The surface that this nanobody covered was a mostly helical face of a hemerythrin-like domain-containing protein from Alphaproteobacteria. Charged side chains made up much of it, with hydrophobic ones set among them. All the structures and outcomes described here came from computation, and none was measured at the bench.

The target sequence: MTENVPIHDLAELTRFIETRYHAHHREQLPPLVDLAEKVETVHFGDKDVPEGLSDLLRRIIGEMEAHMKKEELILFPAIRIGGMPGIENPIAVMRADHDDHVQEVAEIRRLTHDLALPDGACRTWAVLYAGLAEFISDLEEHIRLENDVLFPQFETQGARHV

The starting nanobody: QVQLQESGGGLVQAGGSLRLSCATSTHTFTPFAMAWFRQAPGKEREFVAVLNSFLVTTDYANSVKNRFTISRDNAKNTVYLQMNSLKPEDTAVYYCAAQKWVGDLRDPNEYDNWGQGTQVTVSS

Co-folded model of the target and the binder:
Amino acid sequence: MTENVPIHDLAELTRFIETRYHAHHREQLPPLVDLAEKVETVHFGDKDVPEGLSDLLRRIIGEMEAHMKKEELILFPAIRIGGMPGIENPIAVMRADHDDHVQEVAEIRRLTHDLALPDGACRTWAVLYAGLAEFISDLEEHIRLENDVLFPQFETQGARHV
Amino acid sequence: QVQLQESGGGLVQAGGSLRLSCATSTHTFTPFAMAWFRQAPGKEREFVAVLNSFLVTTDYANSVKNRFTISRDNAKNTVYLQMNSLKPEDTAVYYCAAQKWVGDLRDPNEYDNWGQGTQVTVSS
């Protein structure tokens, strides 16, 4: 299903990001923690077990919430009224947070061998990796919309690269 | 998890200056705010200064305004407290703190990471 992304109305785009991605990540992540914890417990000692994954996902929940609150409470309201003086600094902080999230996704892929299910993996393991793939795909599109569509509208051209 | 380590405390005569440093142990996820609090013997921990890292704004307790300056070295993940015109009443253990969440910048209960503190003693 192709989503109707409102790329031509920045205020509507911020609301879309809040409902489609921010709220969705809050729903996606807690069940994945539970599944990861179960896989780590049930399959303890298996060389393919993604050891540390549930702890990583718990950390991602907290870091993602702090990140999204900065956008929801401060940056997106400012964007909806046309910006604010010095908006470049909050945007740069959000871009840095996104780089950190990219590193967390890389760690998920490392722990899971790029989401490769072991031969004979149980249903819980398969559901976990399918859910992780969905979360990663959603997060990557979330970051793209902010980094490539939303934020450039408020940044000084040319100077951003230095 | 951000870990904070203060340094630069010591003994100084009234009217003197000190610079406190607060180094972080990680480069991931910029905190919303970094602050200095202080606690004199028998007193509650009190707000001194804050840097809102997100909006690049600062705020100070009235008792230190125009004498103390909070700043950050962008390259070093280090926050400083420059303390000038020091008075005996500035004598305290000074704590660095980080606030991950959007919240009240002056409220110590809003800060979720704390350093161990550095002693500042101002003699008359």

Residues are numbered sequentially along each chain, without an antibody numbering scheme. Every mutation was in the binder, and each trial was built on and compared with the best design up to that point, which I call the reference.

Trial 1 combined S53T and F54L in CDR2. The binder's S53 and F54 both made backbone hydrogen bonds to target N89, and the F54 ring lay against target K70, I74, P90, V93 and M94. The pair was predicted to make binding much weaker. The variant could not be placed on the target with confidence, so there were no new contacts to read. Leucine may have filled that largely hydrophobic patch poorly, or the branched threonine may have disturbed the loop.

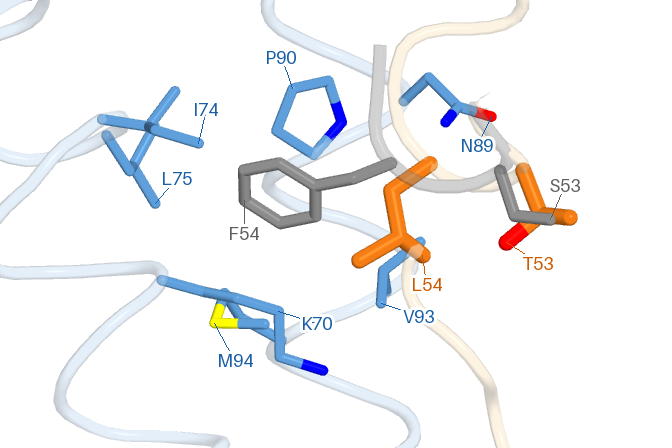
F54L and S53T laid onto the earlier design's pose near target K70, I74, N89, P90, V93 and M94, with old side chains in gray, new ones in orange and target residues in blue. Only one of the repeated predictions is pictured each time, with dashes for its possible hydrogen bonds; some don't hold up in repeat predictions, and the text doesn't count them.

In trial 2 the binder was changed by T28N and F32M in CDR1, where T28 had rested on target D100 and F32 on target K70 and I74. What followed for predicted binding was severe impairment, and no reliable pose emerged. A flexible methionine might cover those lysine and isoleucine side chains less well than a rigid ring, though the asparagine could equally have contributed.

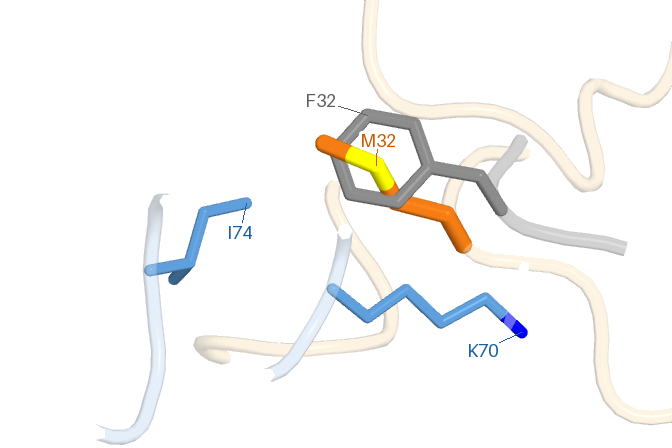
F32M beside target K70 and I74.

Trial 3 made the single mutation K100L in CDR3, replacing a lysine that lay against target A66. The modelled interaction lost strength against the reference. The leucine only grazed A66, and over in CDR1 the binder's F29 lost its contact with target E104. I suspect that lysine's reach and positive charge both suited this spot, since the target's acidic E63 was close by.

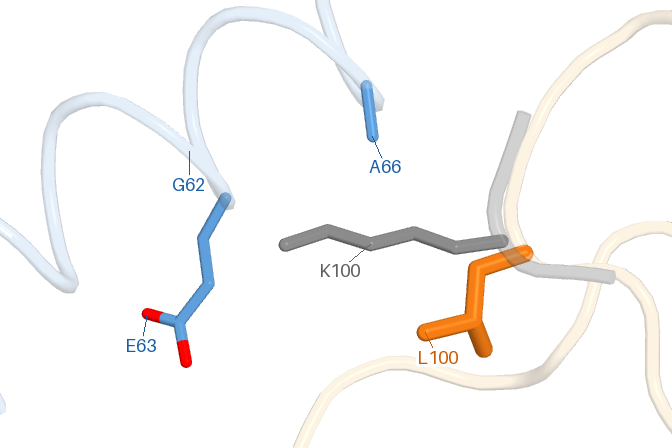
K100L with target G62, E63 and A66.

Trial 4 paired S53G with V56I. Both original CDR2 residues met target N89, the serine through a backbone hydrogen bond and the valine through packing. As far as predicted binding went, the pair was strongly detrimental, and the complex had no dependable arrangement. Glycine could have loosened the loop, or isoleucine could have crowded N89, but the two effects could not be separated.

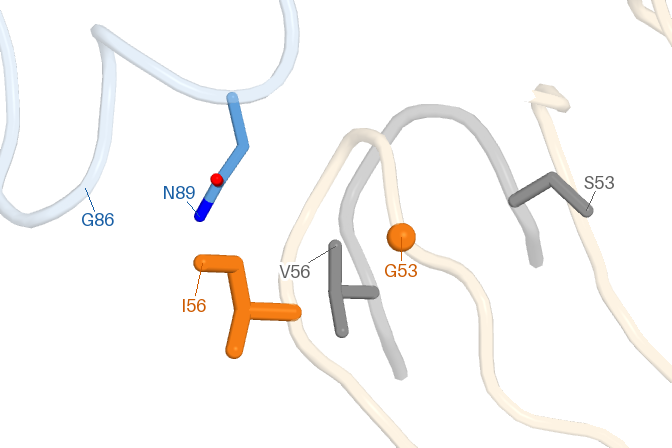
V56I and S53G near target G86 and N89.

Trial 5 combined T28N with V102D. The binder's T28 touched target D100, while V102 in CDR3 nestled against target K70, L73 and I74. These mutations made computed binding far weaker, leaving the binder's position uncertain. Putting a carboxylate against leucine and isoleucine would probably cost hydration energy, even with a lysine nearby. Still, T28N had now appeared in two large losses and could not be cleared.

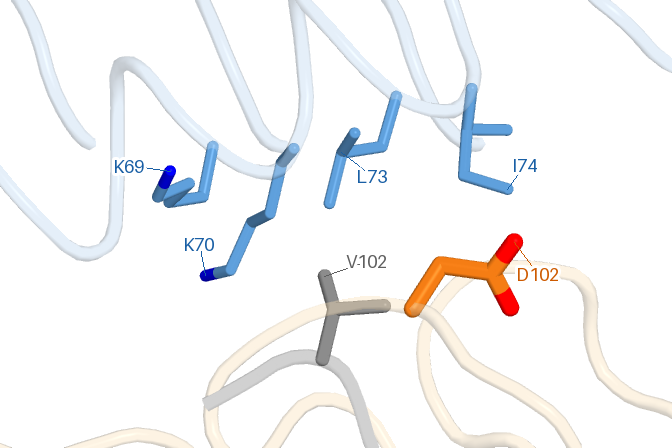
V102D among target K69, K70, L73 and I74.

Trial 6 changed the binder by F29L and F54I. F29 in CDR1 lay against target E63, D97, D100, H101 and E104, with a backbone hydrogen bond to D100, and F54 covered the patch around target I74 and V93. The expected consequence for binding was a large impairment, with no trustworthy pose. Both replacements kept hydrophobic character but gave up a broad, flat ring, which suggested that size and shape mattered at one or both sites.

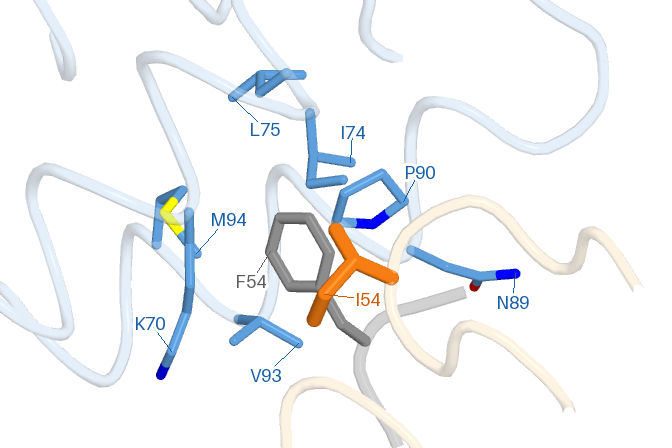
F54I with target K70, I74, N89, P90, V93 and M94.

Trial 7 brought together T28E, at the binder's contact with target D100, and F54L, at the ring that spanned target K70, I74, P90, V93 and M94. The predicted interaction lost a great deal of strength against the reference, and again the binder could not be positioned reliably. Glutamate may have been repelled by D100, although the loss of the ring might have been enough by itself.

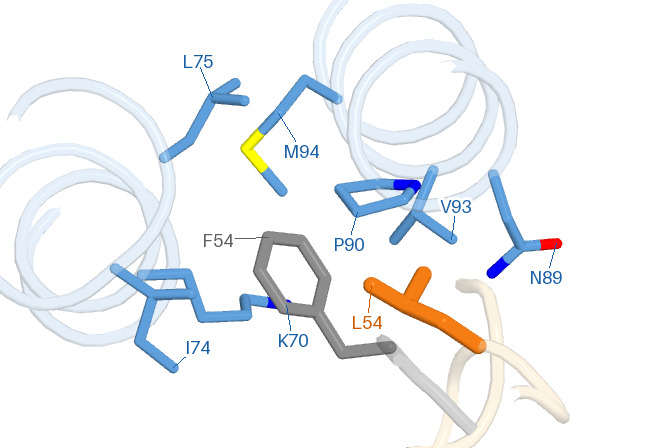
F54L laid onto the earlier design's pose, facing target K70, I74, N89, P90, V93 and M94.

Trial 8 combined F29L with L55E. The binder's F29 sat among target H101 and its acidic neighbors, whereas L55 in CDR2 only brushed target I74, M84, N89 and P90. For modelled binding, the combination was highly detrimental and gave no convincing complex. The extensive contacts of F29 made it the natural suspect, but a new charge beside a mostly nonpolar surface could also have hurt.

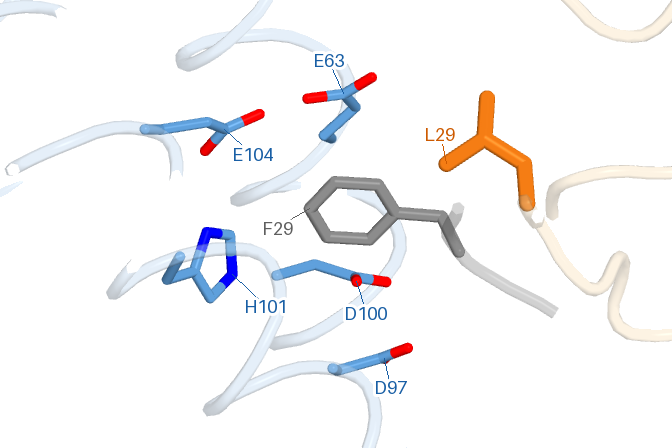
F29L laid onto the earlier design's pose, with target E63, D97, D100, H101 and E104.

Trial 9 introduced V56A and P108L. The binder's V56 leaned on target N89, and P108 in CDR3 had no persistent contact with the target. The pair made predicted binding stronger, and this variant became the reference. A56 still packed against N89, while L108 made no lasting contact either. A smaller side chain may have let CDR2 settle, or replacing proline may have changed how CDR3 lay; the contacts at these two positions did not explain the gain.

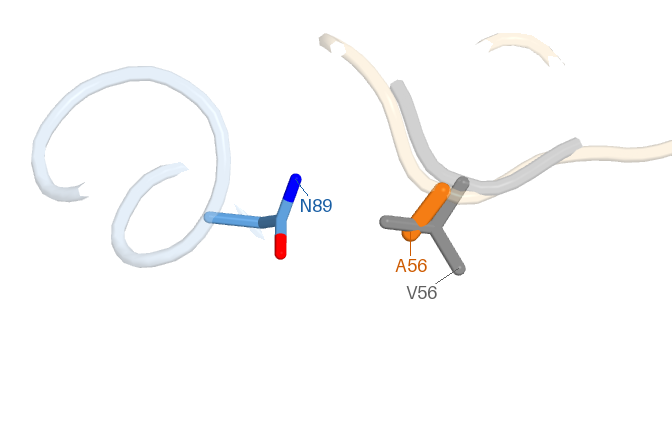
V56A next to target N89.

In trial 10 the binder was changed by F54V and K100F. F54 still occupied its hydrophobic patch, and in the new reference the binder's K100 packed against target E63 and A66 and formed a salt bridge with E63. What followed for computed binding was a steep decline, with no credible pose. Valine was probably too short to stand in for the ring, and phenylalanine could not form the salt bridge, so either mutation might have been responsible.

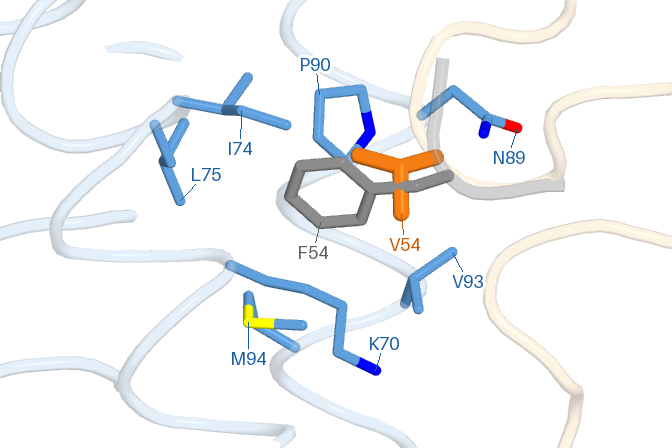
F54V laid onto the earlier design's pose, opposite target K70, I74, N89, P90, V93 and M94.

Trial 11 paired A56G with W101L. The binder's A56 touched target N89, and W101 in CDR3 lay over target E65 and A66. The predicted interaction kept about the strength of the reference, which stayed in place. G56 hardly reached N89 and L101 packed only on A66, but the binder's V102 picked up a contact with target K69. That addition may have offset the losses. The tryptophan, at least in this combination, seemed dispensable.

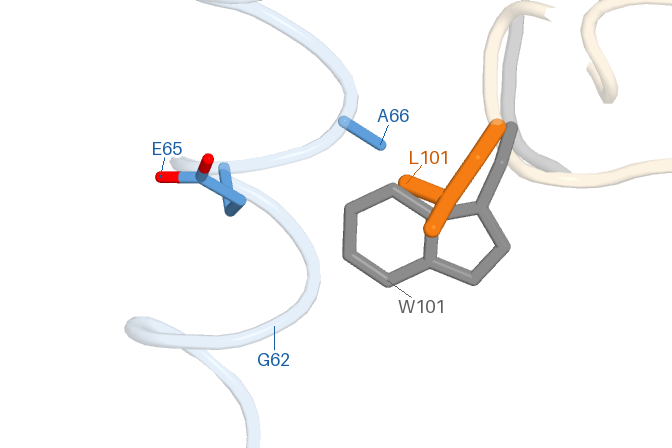
W101L with target G62, E65 and A66.

Trial 12 tested W101F alone, at the same contact with target E65 and A66. As far as predicted binding went, the mutation was beneficial, and it was carried forward along with V56A and P108L. F101 packed against the same target residues as the tryptophan had, so no new partner accounted for the improvement. Perhaps the smaller ring fitted the helix surface more comfortably while still reaching E65, as leucine had not.

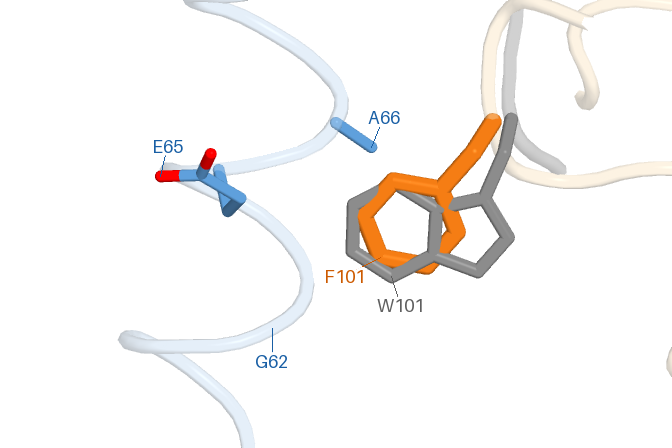
W101F with target G62, E65 and A66.

Trial 13 made F54L on its own, replacing the binder ring that contacted target K70, I74, P90, V93 and M94. It made modelled binding much weaker, and no reliable pose was found. Here the loss could be assigned to a single mutation, which might also have sufficed in trials 1 and 7. Since the isoleucine and valine variants had fared as badly, I inferred that this patch needed the breadth of an aromatic ring.

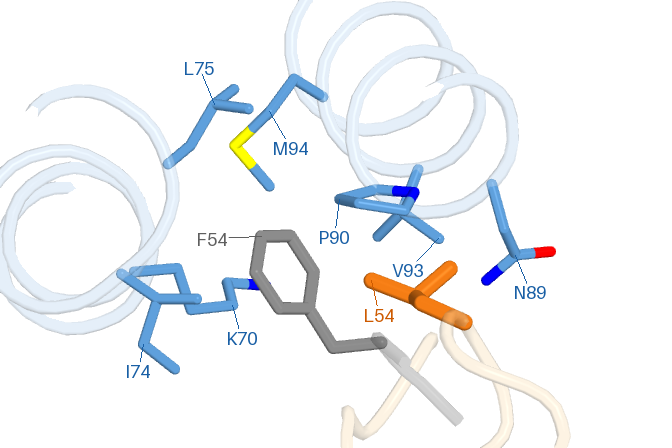
F54L laid onto the earlier design's pose, against target K70, I74, N89, P90, V93 and M94.

Trial 14 changed the binder by T28D and K100H. By now T28 only skimmed target D100, while the binder's K100 held its salt bridge to target E63 and packed on A66. The predicted result for binding was impairment. D28 had no stable contact, the new histidine lost E63 and scarcely met A66, and the binder's F29 again parted from target E104. The resemblance to K100L pointed toward the missing lysine, though repulsion between the new aspartate and target D100 may have added to it.

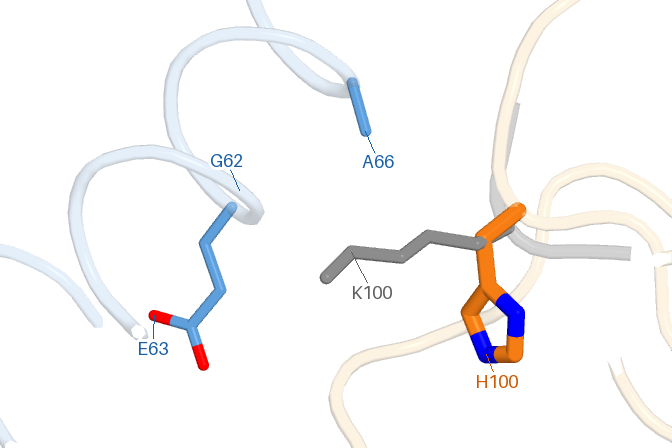
K100H with target G62, E63 and A66.

Trial 15 combined T28R with Q99M. The binder's T28 had only its glancing contact with target D100, and Q99 in CDR3 had no regular partner on the target. The computed interaction gained strength over the reference, and both mutations were kept. R28 packed against target D100 and Q103, while M99 remained without a consistent contact. A long, positive side chain plausibly suited this acidic edge, although no salt bridge was seen and an indirect contribution from methionine could not be excluded.

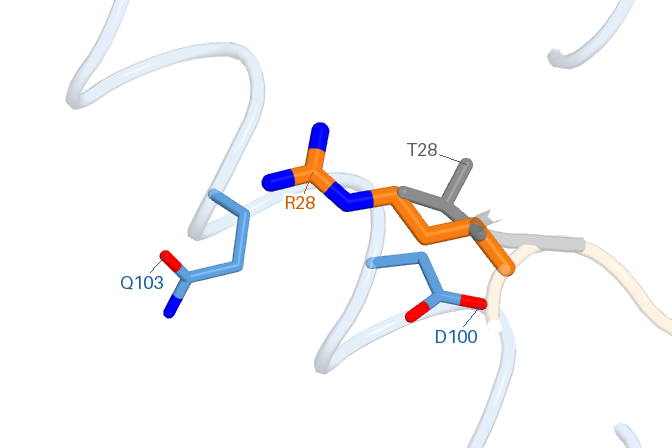
T28R with target D100 and Q103.

That variant was the best of the run, carrying T28R, V56A, Q99M, W101F and P108L. Its interface was modelled with confidence, and it was predicted to bind far better than the starting nanobody.

The final sequence: QVQLQESGGGLVQAGGSLRLSCATSTHRFTPFAMAWFRQAPGKEREFVAVLNSFLATTDYANSVKNRFTISRDNAKNTVYLQMNSLKPEDTAVYYCAAMKFVGDLRDLNEYDNWGQGTQVTVSS

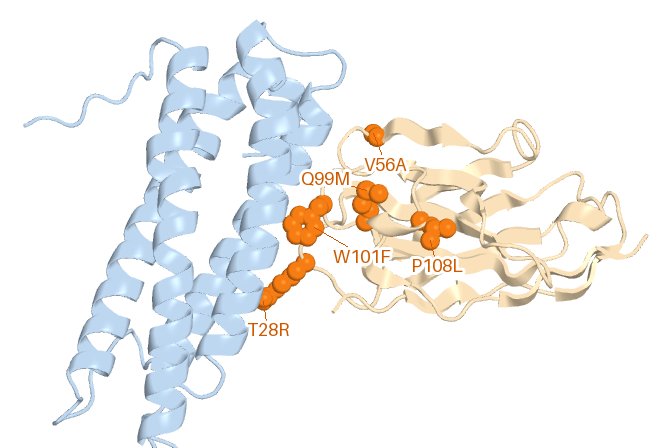
The whole final complex, with the target in pale blue, the binder in pale orange and the side chains that differ from the start as orange spheres.

For this target, the predictions most clearly favored phenylalanine at binder position 54, spread over target K70, I74, P90, V93 and M94, and lysine at binder position 100, within reach of target E63. At binder position 101 they preferred phenylalanine to tryptophan against target E65 and A66. The best design also retained F29 against target H101 and the surrounding acids, F32 and V102 on the target's K70 and I74 patch, and S53 with its backbone bond to target N89. These looked worth preserving, though each was only ever mutated alongside another residue.

At the edges, the predictions leaned toward a small residue at binder position 56 and arginine at 28, with the caveat that each arrived with a noncontacting partner, L108 and M99 respectively. They argued against trading the binder's F54 for an aliphatic side chain or giving up its K100, and more tentatively against replacing its F29 or F32, or placing acidic residues at its positions 28, 55 and 102.